Biochemist: What surface does the binder cover on this OmpA/MotB family protein from unclassified Devosia?

Structural biologist: It spans a helical patch, neighbouring strands and an aromatic loop. Nothing here is measured: the structures and all effects on binding are computed.

Biochemist: The target sequence, possibly a single domain, is: MPRASTRADPRSSYDPNFHAAAASIRQAWQAMPDIAQIADNLLIEETKDGLNIEIVDQKGRPMFPEGSKYPLEITRRAIAAIAPILQQLSNQITISGHTAAGEQFNNARYGAWDLSSDRANVVRSILGEFGLGDDHINAVIGKSTTEPFFPNDPYMAANERIKITVLYDAPPVPTDLHF

The starting minibinder, our first parent, is: GPEDMSLSELMAELDRLMDAEQFDEAEELINEMRDEMAPTDPSIKTLVALKTSGLDFRREFAARQ

Structure prediction before any mutation:
Amino acid sequence: MPRASTRADPRSSYDPNFHAAAASIRQAWQAMPDIAQIADNLLIEETKDGLNIEIVDQKGRPMFPEGSKYPLEITRRAIAAIAPILQQLSNQITISGHTAAGEQFNNARYGAWDLSSDRANVVRSILGEFGLGDDHINAVIGKSTTEPFFPNDPYMAANERIKITVLYDAPPVPTDLHF
Amino acid sequence: GPEDMSLSELMAELDRLMDAEQFDEAEELINEMRDEMAPTDPSIKTLVALKTSGLDFRREFAARQ
């Protein structure tokens, strides 16, 4: 008996815990005196995979210096602001780094895989510094250029981003599995 | 109209409207993109999500000033 069914039940895009968490995150960011400078760089969206919190580059408004794994100070503060909110959830999170195509690197042995992985781990470290316990971390992932925000426009700045996903609780174990 | 514009041109126009604080005009363009383009263009759907989020933050900030 297939659990996923041929017309899998899509998870509702409404989850009261995620709605409350998203509202709290918006409030924390709105309390930053300089939020208007990065308002266009922030996305919170509930999806089938969980609550996505994305920090997205824009042309002329990067969130990280070019080629740097360390964010700009305003980006660091935005990440720091959400750590206590994530800590209050029972859910685990994933953190993934993404790079736009065409980024130049000074070292032949350091490329988009390295930068995206390092940025994701620096984000984890900032969240930890500001209150998120390691037991809340499911995965830290570098994606290089493999998951562009705009697949047909791989050089767009908005492909450079950090994605934090608050995961749904673990699904029930299917009853037709035998261990 | 917006259907004559590339993704890059749409993003630039939305950024221009947002920077000028022409929030009603930005919302009108976003709604047109959502209704007329996003159903058949996943990149437009993504752009709509991103710029809707930014517009919401901008309006909330302006309302508290």
């Amino acid at each position: 008996m297939p659990r996923a069914s041929t017309r899998a039940d899509p998870r509702s895009s409404y989850d009261p815990n995620f709605h409350a968490a998203a509202a709290s995150i918006r409030q924390a960011w709105q309390a930053m005196p300089d939020i208007a400078q990065i308002a266009d760089n922030l996305l919170i969206e509930e999806t089938k995979d969980g609550l996505n919190i994305e920090i997205v580059d824009q042309k002329g408004r990067p969130m990280f210096p070019e080629g740097s794994k360390y964010p700009l100070e305003i980006t660091r503060r935005a990440i720091a602001a959400i750590a206590p909110i994530l800590q209050q959830l029972s859910n685990q999170i994933t953190i993934s780094g993404h790079t736009a195509a065409g980024e130049q690197f000074n070292n032949a042995r350091y490329g988009a895989w390295d930068l995206s992985s390092d940025r994701a781990n620096v984000v984890r470290s900032i969240l930890g510094e500001f209150g998120l316990g390691d037991d809340h971390i499911n995965a830290v992932i570098g994606k290089s250029t493999t998951e562009p925000f705009f697949p047909n426009d791989p050089y767009m700045a908005a492909n450079e981003r950090i994605k934090i996903t608050v995961l749904y609780d673990a699904p029930p174990v299917p009853t037709d599995l035998h261990f | 109209g917006p259907e004559d514009m590339s993704l890059s041109e749409l993003m630039a126009e939305l950024d221009r409207l947002m920077d000028a604080e022409q929030f009603d005009e930005a919302e009108e363009l976003i709604n047109e993109m959502r209704d007329e383009m996003a159903p058949t263009d996943p990149s437009i759907k993504t752009l709509v999500a991103l710029k809707t989020s930014g517009l919401d933050f901008r309006r909330e900030f302006a309302a508290r000033q």

What happens with L50V, in the binder's third helix?

Structural biologist: Predicted affinity falls sharply. Leucine reaches target V56, whereas the shorter valine meets target L43, E45 and F149 in a shifted pose. Binder F57 and R64 also stop packing against target Q30, so leucine's reach may help position the helix.

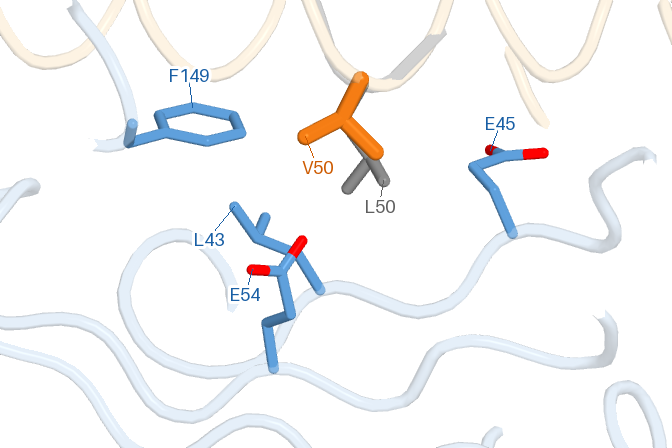
L50V near target L43, E45 and F149, with the old binder overlaid on the new pose (old side chain gray, new orange, target residues blue). In every panel, a dashed line is a polar contact in that particular model; a bond that most other predictions lack is treated as absent in the text.

Biochemist: And G54V, one turn along?

Structural biologist: There is a large fall in predicted affinity. Glycine only grazes target A39, D40 and L42, and with valine no reliable pose emerges. A branched side chain probably has no room there.

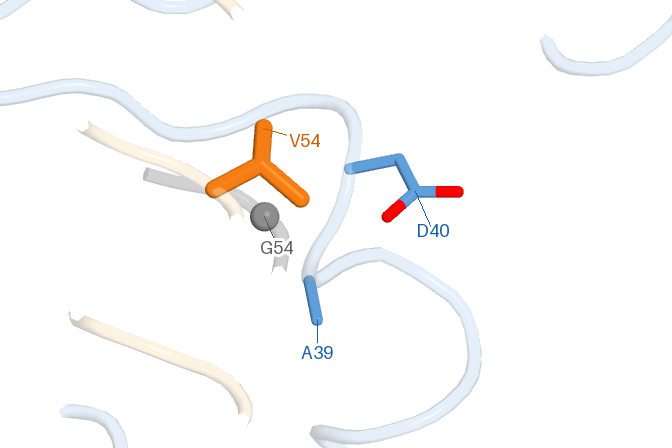
G54V with target A39 and D40.

Biochemist: What about D15E with D19P, in the first helix?

Structural biologist: Predicted affinity falls. Both aspartates lie near the like-charged target D40, but binder D19 also forms a salt bridge with target R61. The new glutamate just brushes target Q58 and K59, and proline makes no lasting contact. The lost bridge or proline's strain on the helix could be responsible.

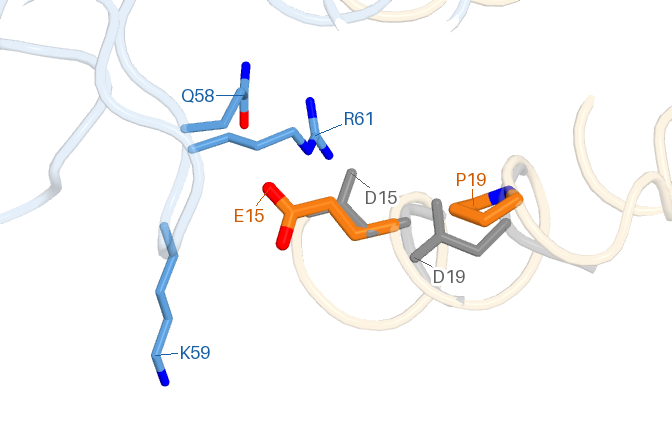
D15E and D19P with target Q58, K59 and R61.

Biochemist: How does S53E fare, in the third helix?

Structural biologist: Predicted affinity falls steeply. Serine hydrogen-bonds to the backbone of target L42 and rests against target L43. Glutamate leaves the pose uncertain, plausibly because it is too long and charged to sit so near a strand.

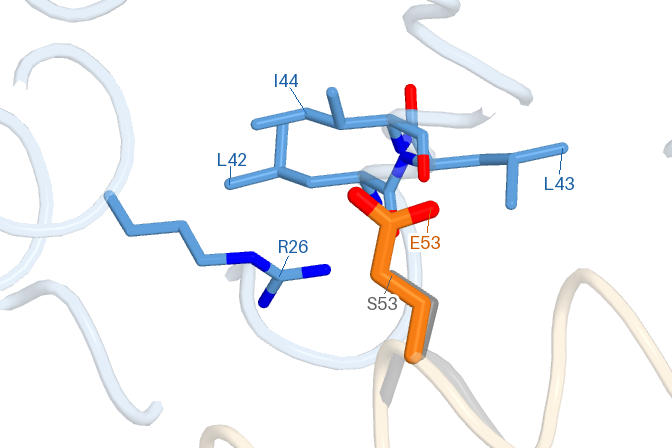
S53E, overlaid on the parent's pose, with target R26, L42, L43 and I44.

Biochemist: Suppose that helix takes T46E and F57I.

Structural biologist: Then predicted affinity falls a long way. Threonine lies against target F149 and F150, and phenylalanine against target R26, W29, Q30 and A39. The candidate docks differently: glutamate finds no steady partner, and isoleucine moves over to target L43, V56, F149, F150 and A158. Either change might unseat the helix.

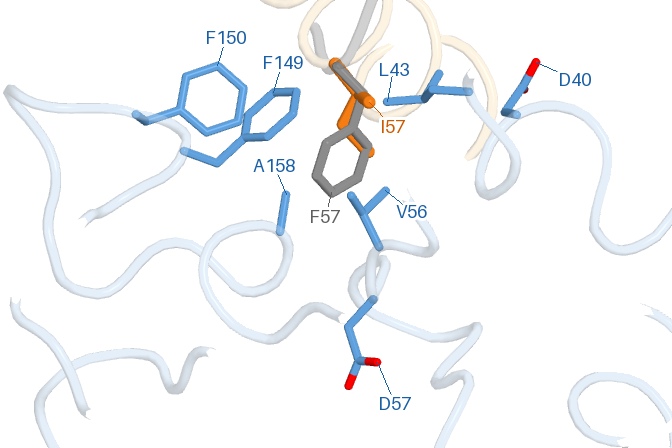
F57I with target L43, V56, F149 and F150, the old binder overlaid on the new pose.

Biochemist: And A49V with F57W, also in that helix?

Structural biologist: The fall in predicted affinity is large. Valine presses on target L43, which alanine only skims, and tryptophan keeps phenylalanine's partners. Binder F61 gains target A39, but binder L50 loses target V56. The combined bulk may nudge the helix out of place.

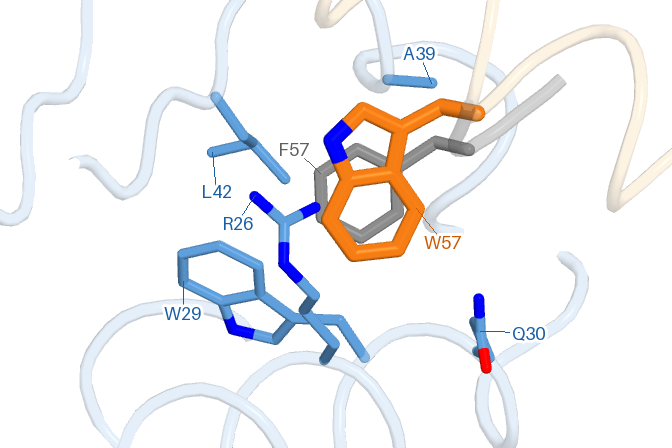
F57W with target R26, W29, Q30 and A39.

Biochemist: What do L47I and R58L do there?

Structural biologist: Predicted affinity falls heavily. In the parent, leucine touches target F150, and arginine forms a salt bridge with target D40, despite the positive target R61 nearby. The candidate has no dependable pose. Leucine cannot replace that charge pair, though the isoleucine may matter too.

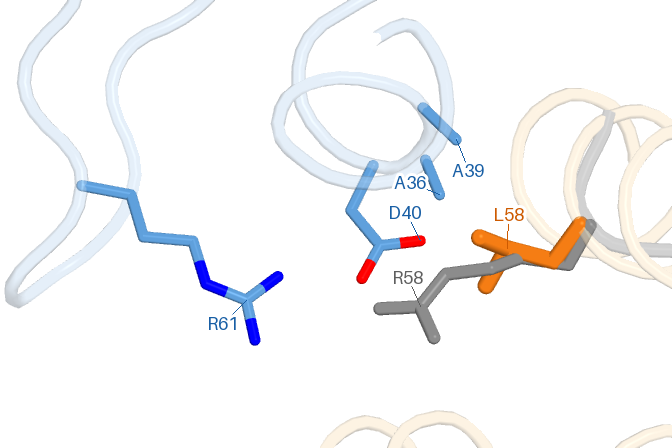
R58L, overlaid on the parent's pose, with target A39, D40 and R61.

Biochemist: How about L7F, in the first helix, with R58V?

Structural biologist: Predicted affinity falls far below the parent's. Binder L7 nestles against target F150, D153 and M156, where a ring might crowd it, and valine cannot form the bridge to target D40. The candidate cannot be placed reliably, and I can't separate the two effects.

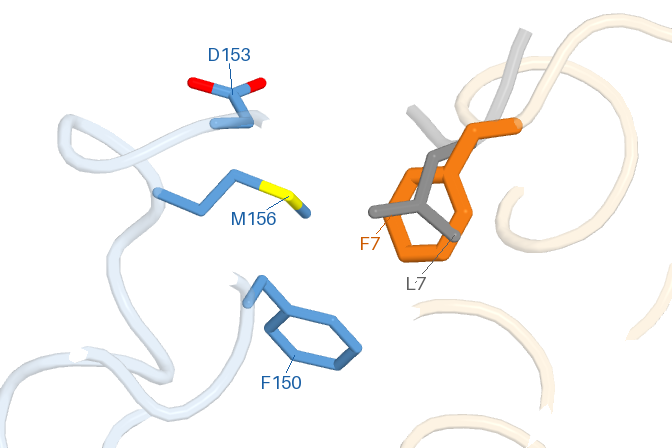
L7F with target F150, D153 and M156.

Biochemist: What about S43D and F61D, toward opposite ends of the third helix?

Structural biologist: Predicted affinity rises, and this candidate becomes the parent. Serine hardly meets target F150 and P151, whereas D43 lies against target F150, N152 and D153 and hydrogen-bonds to the backbone of the latter two. Binder D61 keeps target I35 but gives up A36, and binder F57 loses its packing with target Q30. Binder T46 gains a hydrogen bond to the backbone of target F149, and binder L50 now touches that residue. A closer grip on the loop may outweigh repulsion from target D153, but neither change earns the credit alone.

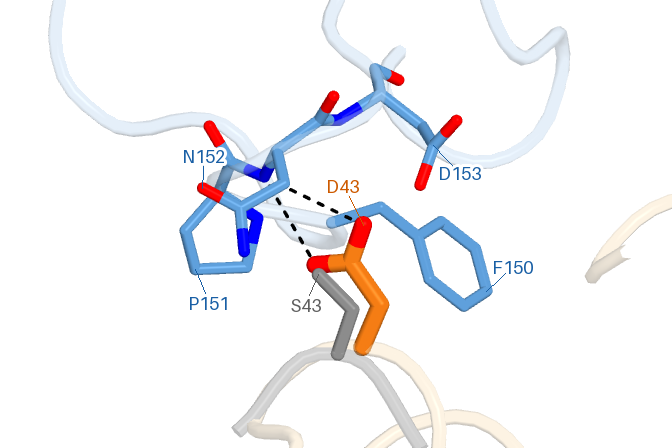
S43D with target F150, P151, N152 and D153.

Biochemist: On that parent, what does R58A do?

Structural biologist: Predicted affinity falls. Alanine loses the salt bridge to target D40 and has no steady contact of its own, although binder P42 picks up target P151. This single change suggests the bridge contributes, consistent with the leucine and valine candidates.

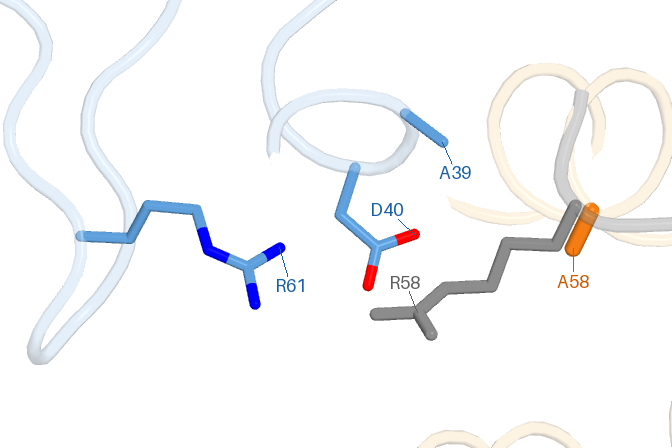
R58A with target A39, D40 and R61.

Biochemist: And R64Q, near the binder's C-terminus?

Structural biologist: Predicted affinity is essentially unchanged, so the parent stays. Arginine's hydrogen bond to the backbone of target Q30 disappears, and glutamine holds nothing consistently. Binder D43, T46 and L50 also lose some loop contacts. Those losses don't explain the level outcome, but the arginine seems dispensable.

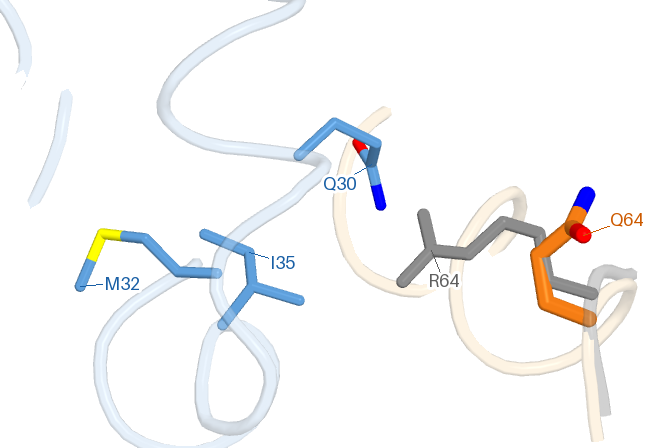
R64Q with target Q30, M32 and I35.

Biochemist: What comes of T46S, early in the third helix?

Structural biologist: Predicted affinity rises, making this the new parent. Serine retains threonine's hydrogen bond to the backbone of target F149 and its fit against F149 and F150. Binder P42 gains target P151, binder S53 adds a hydrogen bond to the backbone of target I44, and binder F57 regains its packing with target Q30. Shedding a methyl group probably lets the helix settle better.

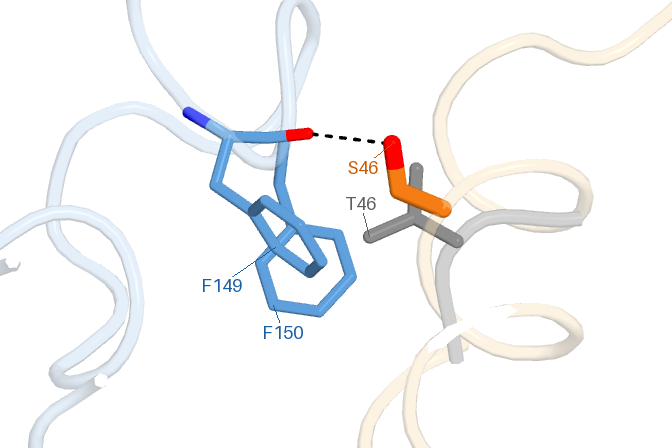
T46S with target F149 and F150.

Biochemist: And S46D together with L50H?

Structural biologist: Predicted affinity falls dramatically. The parent's serine sits against target F149 and F150, and its leucine against target V56 and F149, but the candidate finds no trustworthy pose. A charge and a polar ring probably suit this greasy surface poorly, and either could be the cause.

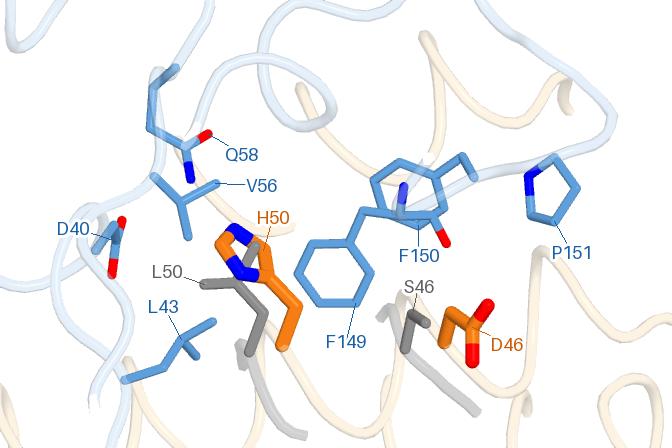
L50H and S46D with target L43, V56, F149 and F150.

Biochemist: What about D35E, in the second helix, with L47F?

Structural biologist: Predicted affinity takes a large fall. Neither acid at binder position 35 engages the target steadily. Phenylalanine only skims target F150, where leucine fits against it. Binder R64 gains packing with target Q30, but binder L7 loses target F150, D153 and M156, suggesting that the ring disturbs its neighbour.

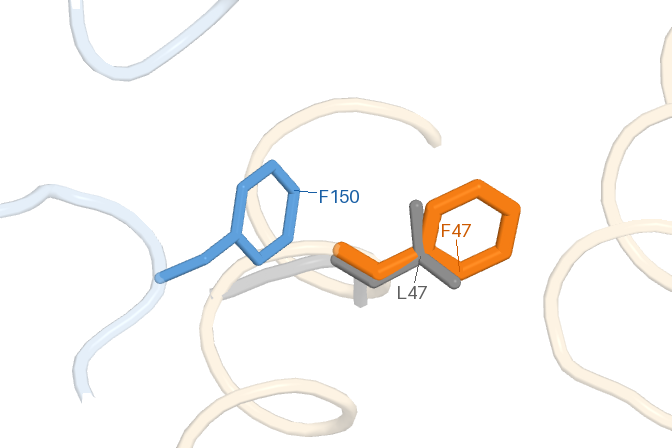
L47F with target F150.

Biochemist: And D35E with L47I?

Structural biologist: Predicted affinity falls, though less. Isoleucine keeps the contact with target F150, while binder M11 loses target M156, and E35 again has no steady partner. Since both candidates carry D35E, isoleucine appears better tolerated than phenylalanine. Leucine's shape may fit best, but a cost from D35E remains possible.

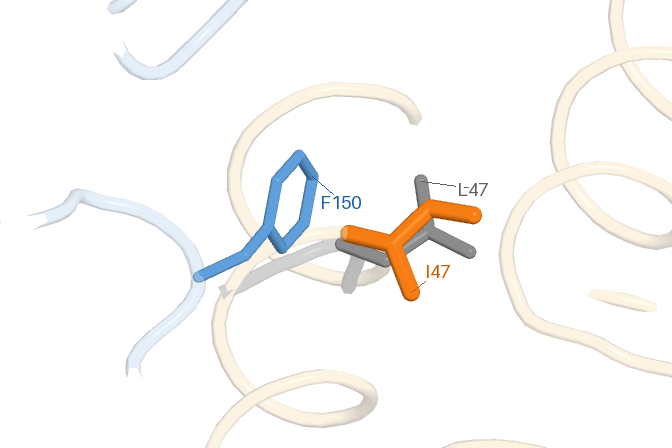
L47I with target F150.

Biochemist: How does S46L compare with the parent?

Structural biologist: Predicted affinity falls. Leucine touches target F149, F150 and P151 but cannot make serine's hydrogen bond. The contacts that binder P42, S53 and F57 gained with T46S vanish, although binder D19 bridges to target R61. A small hydroxyl side chain seems to suit this spot better than hydrophobic bulk.

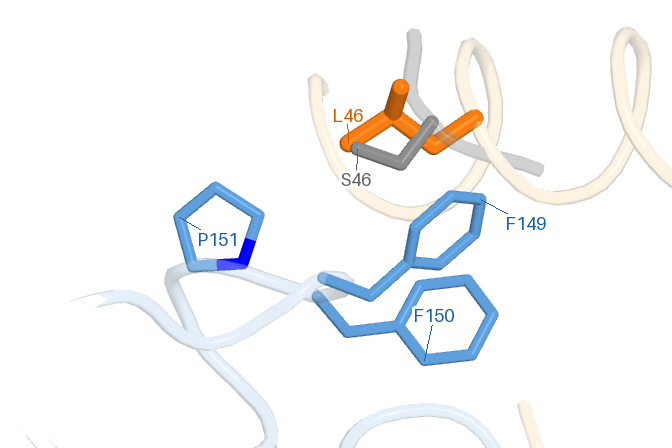
S46L with target F149, F150 and P151.

Biochemist: Which design is best overall?

Structural biologist: The one carrying S43D, F61D and T46S. Its predicted affinity is far above the starting design's, and its interface is modelled with confidence.

Its sequence is: GPEDMSLSELMAELDRLMDAEQFDEAEELINEMRDEMAPTDPDIKSLVALKTSGLDFRREDAARQ

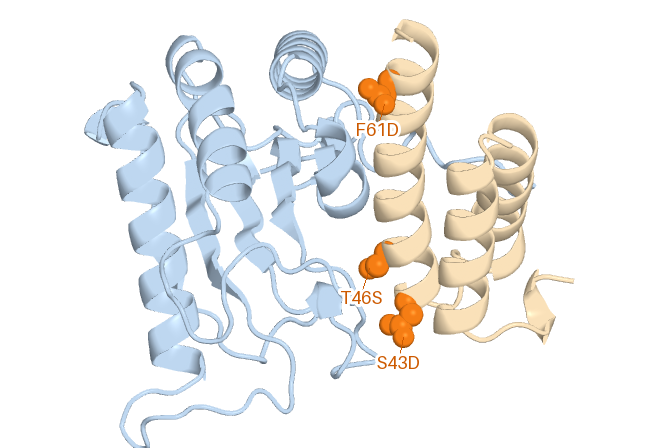
The final complex, with the target pale blue, the binder pale orange and side chains that differ from the start as orange spheres.

Biochemist: So what does this target want from a binder?

Structural biologist: The predictions favor a closely seated third helix. Around the target's F149 and F150 loop, they favor hydrophobic side chains at binder L7, M11 and L47, a small hydroxyl at S46, and backbone hydrogen bonding from D43, whose benefit is seen only alongside F61D. Along the target's strands, they favor leucine's reach at binder L50, a small hydrogen-bonding S53 and no side chain at G54. Binder F57 supplies a ring for the helical patch around target W29, and binder R58 a positive charge for target D40.

They argue against bulk or charge at binder positions 53 and 54, against leucine at 46, against shortening L50 and against removing R58. Acids at 46, histidine at 50, rings at 7 or 47 and replacements for F57 also look unfavorable, though each appears only in combination with another change.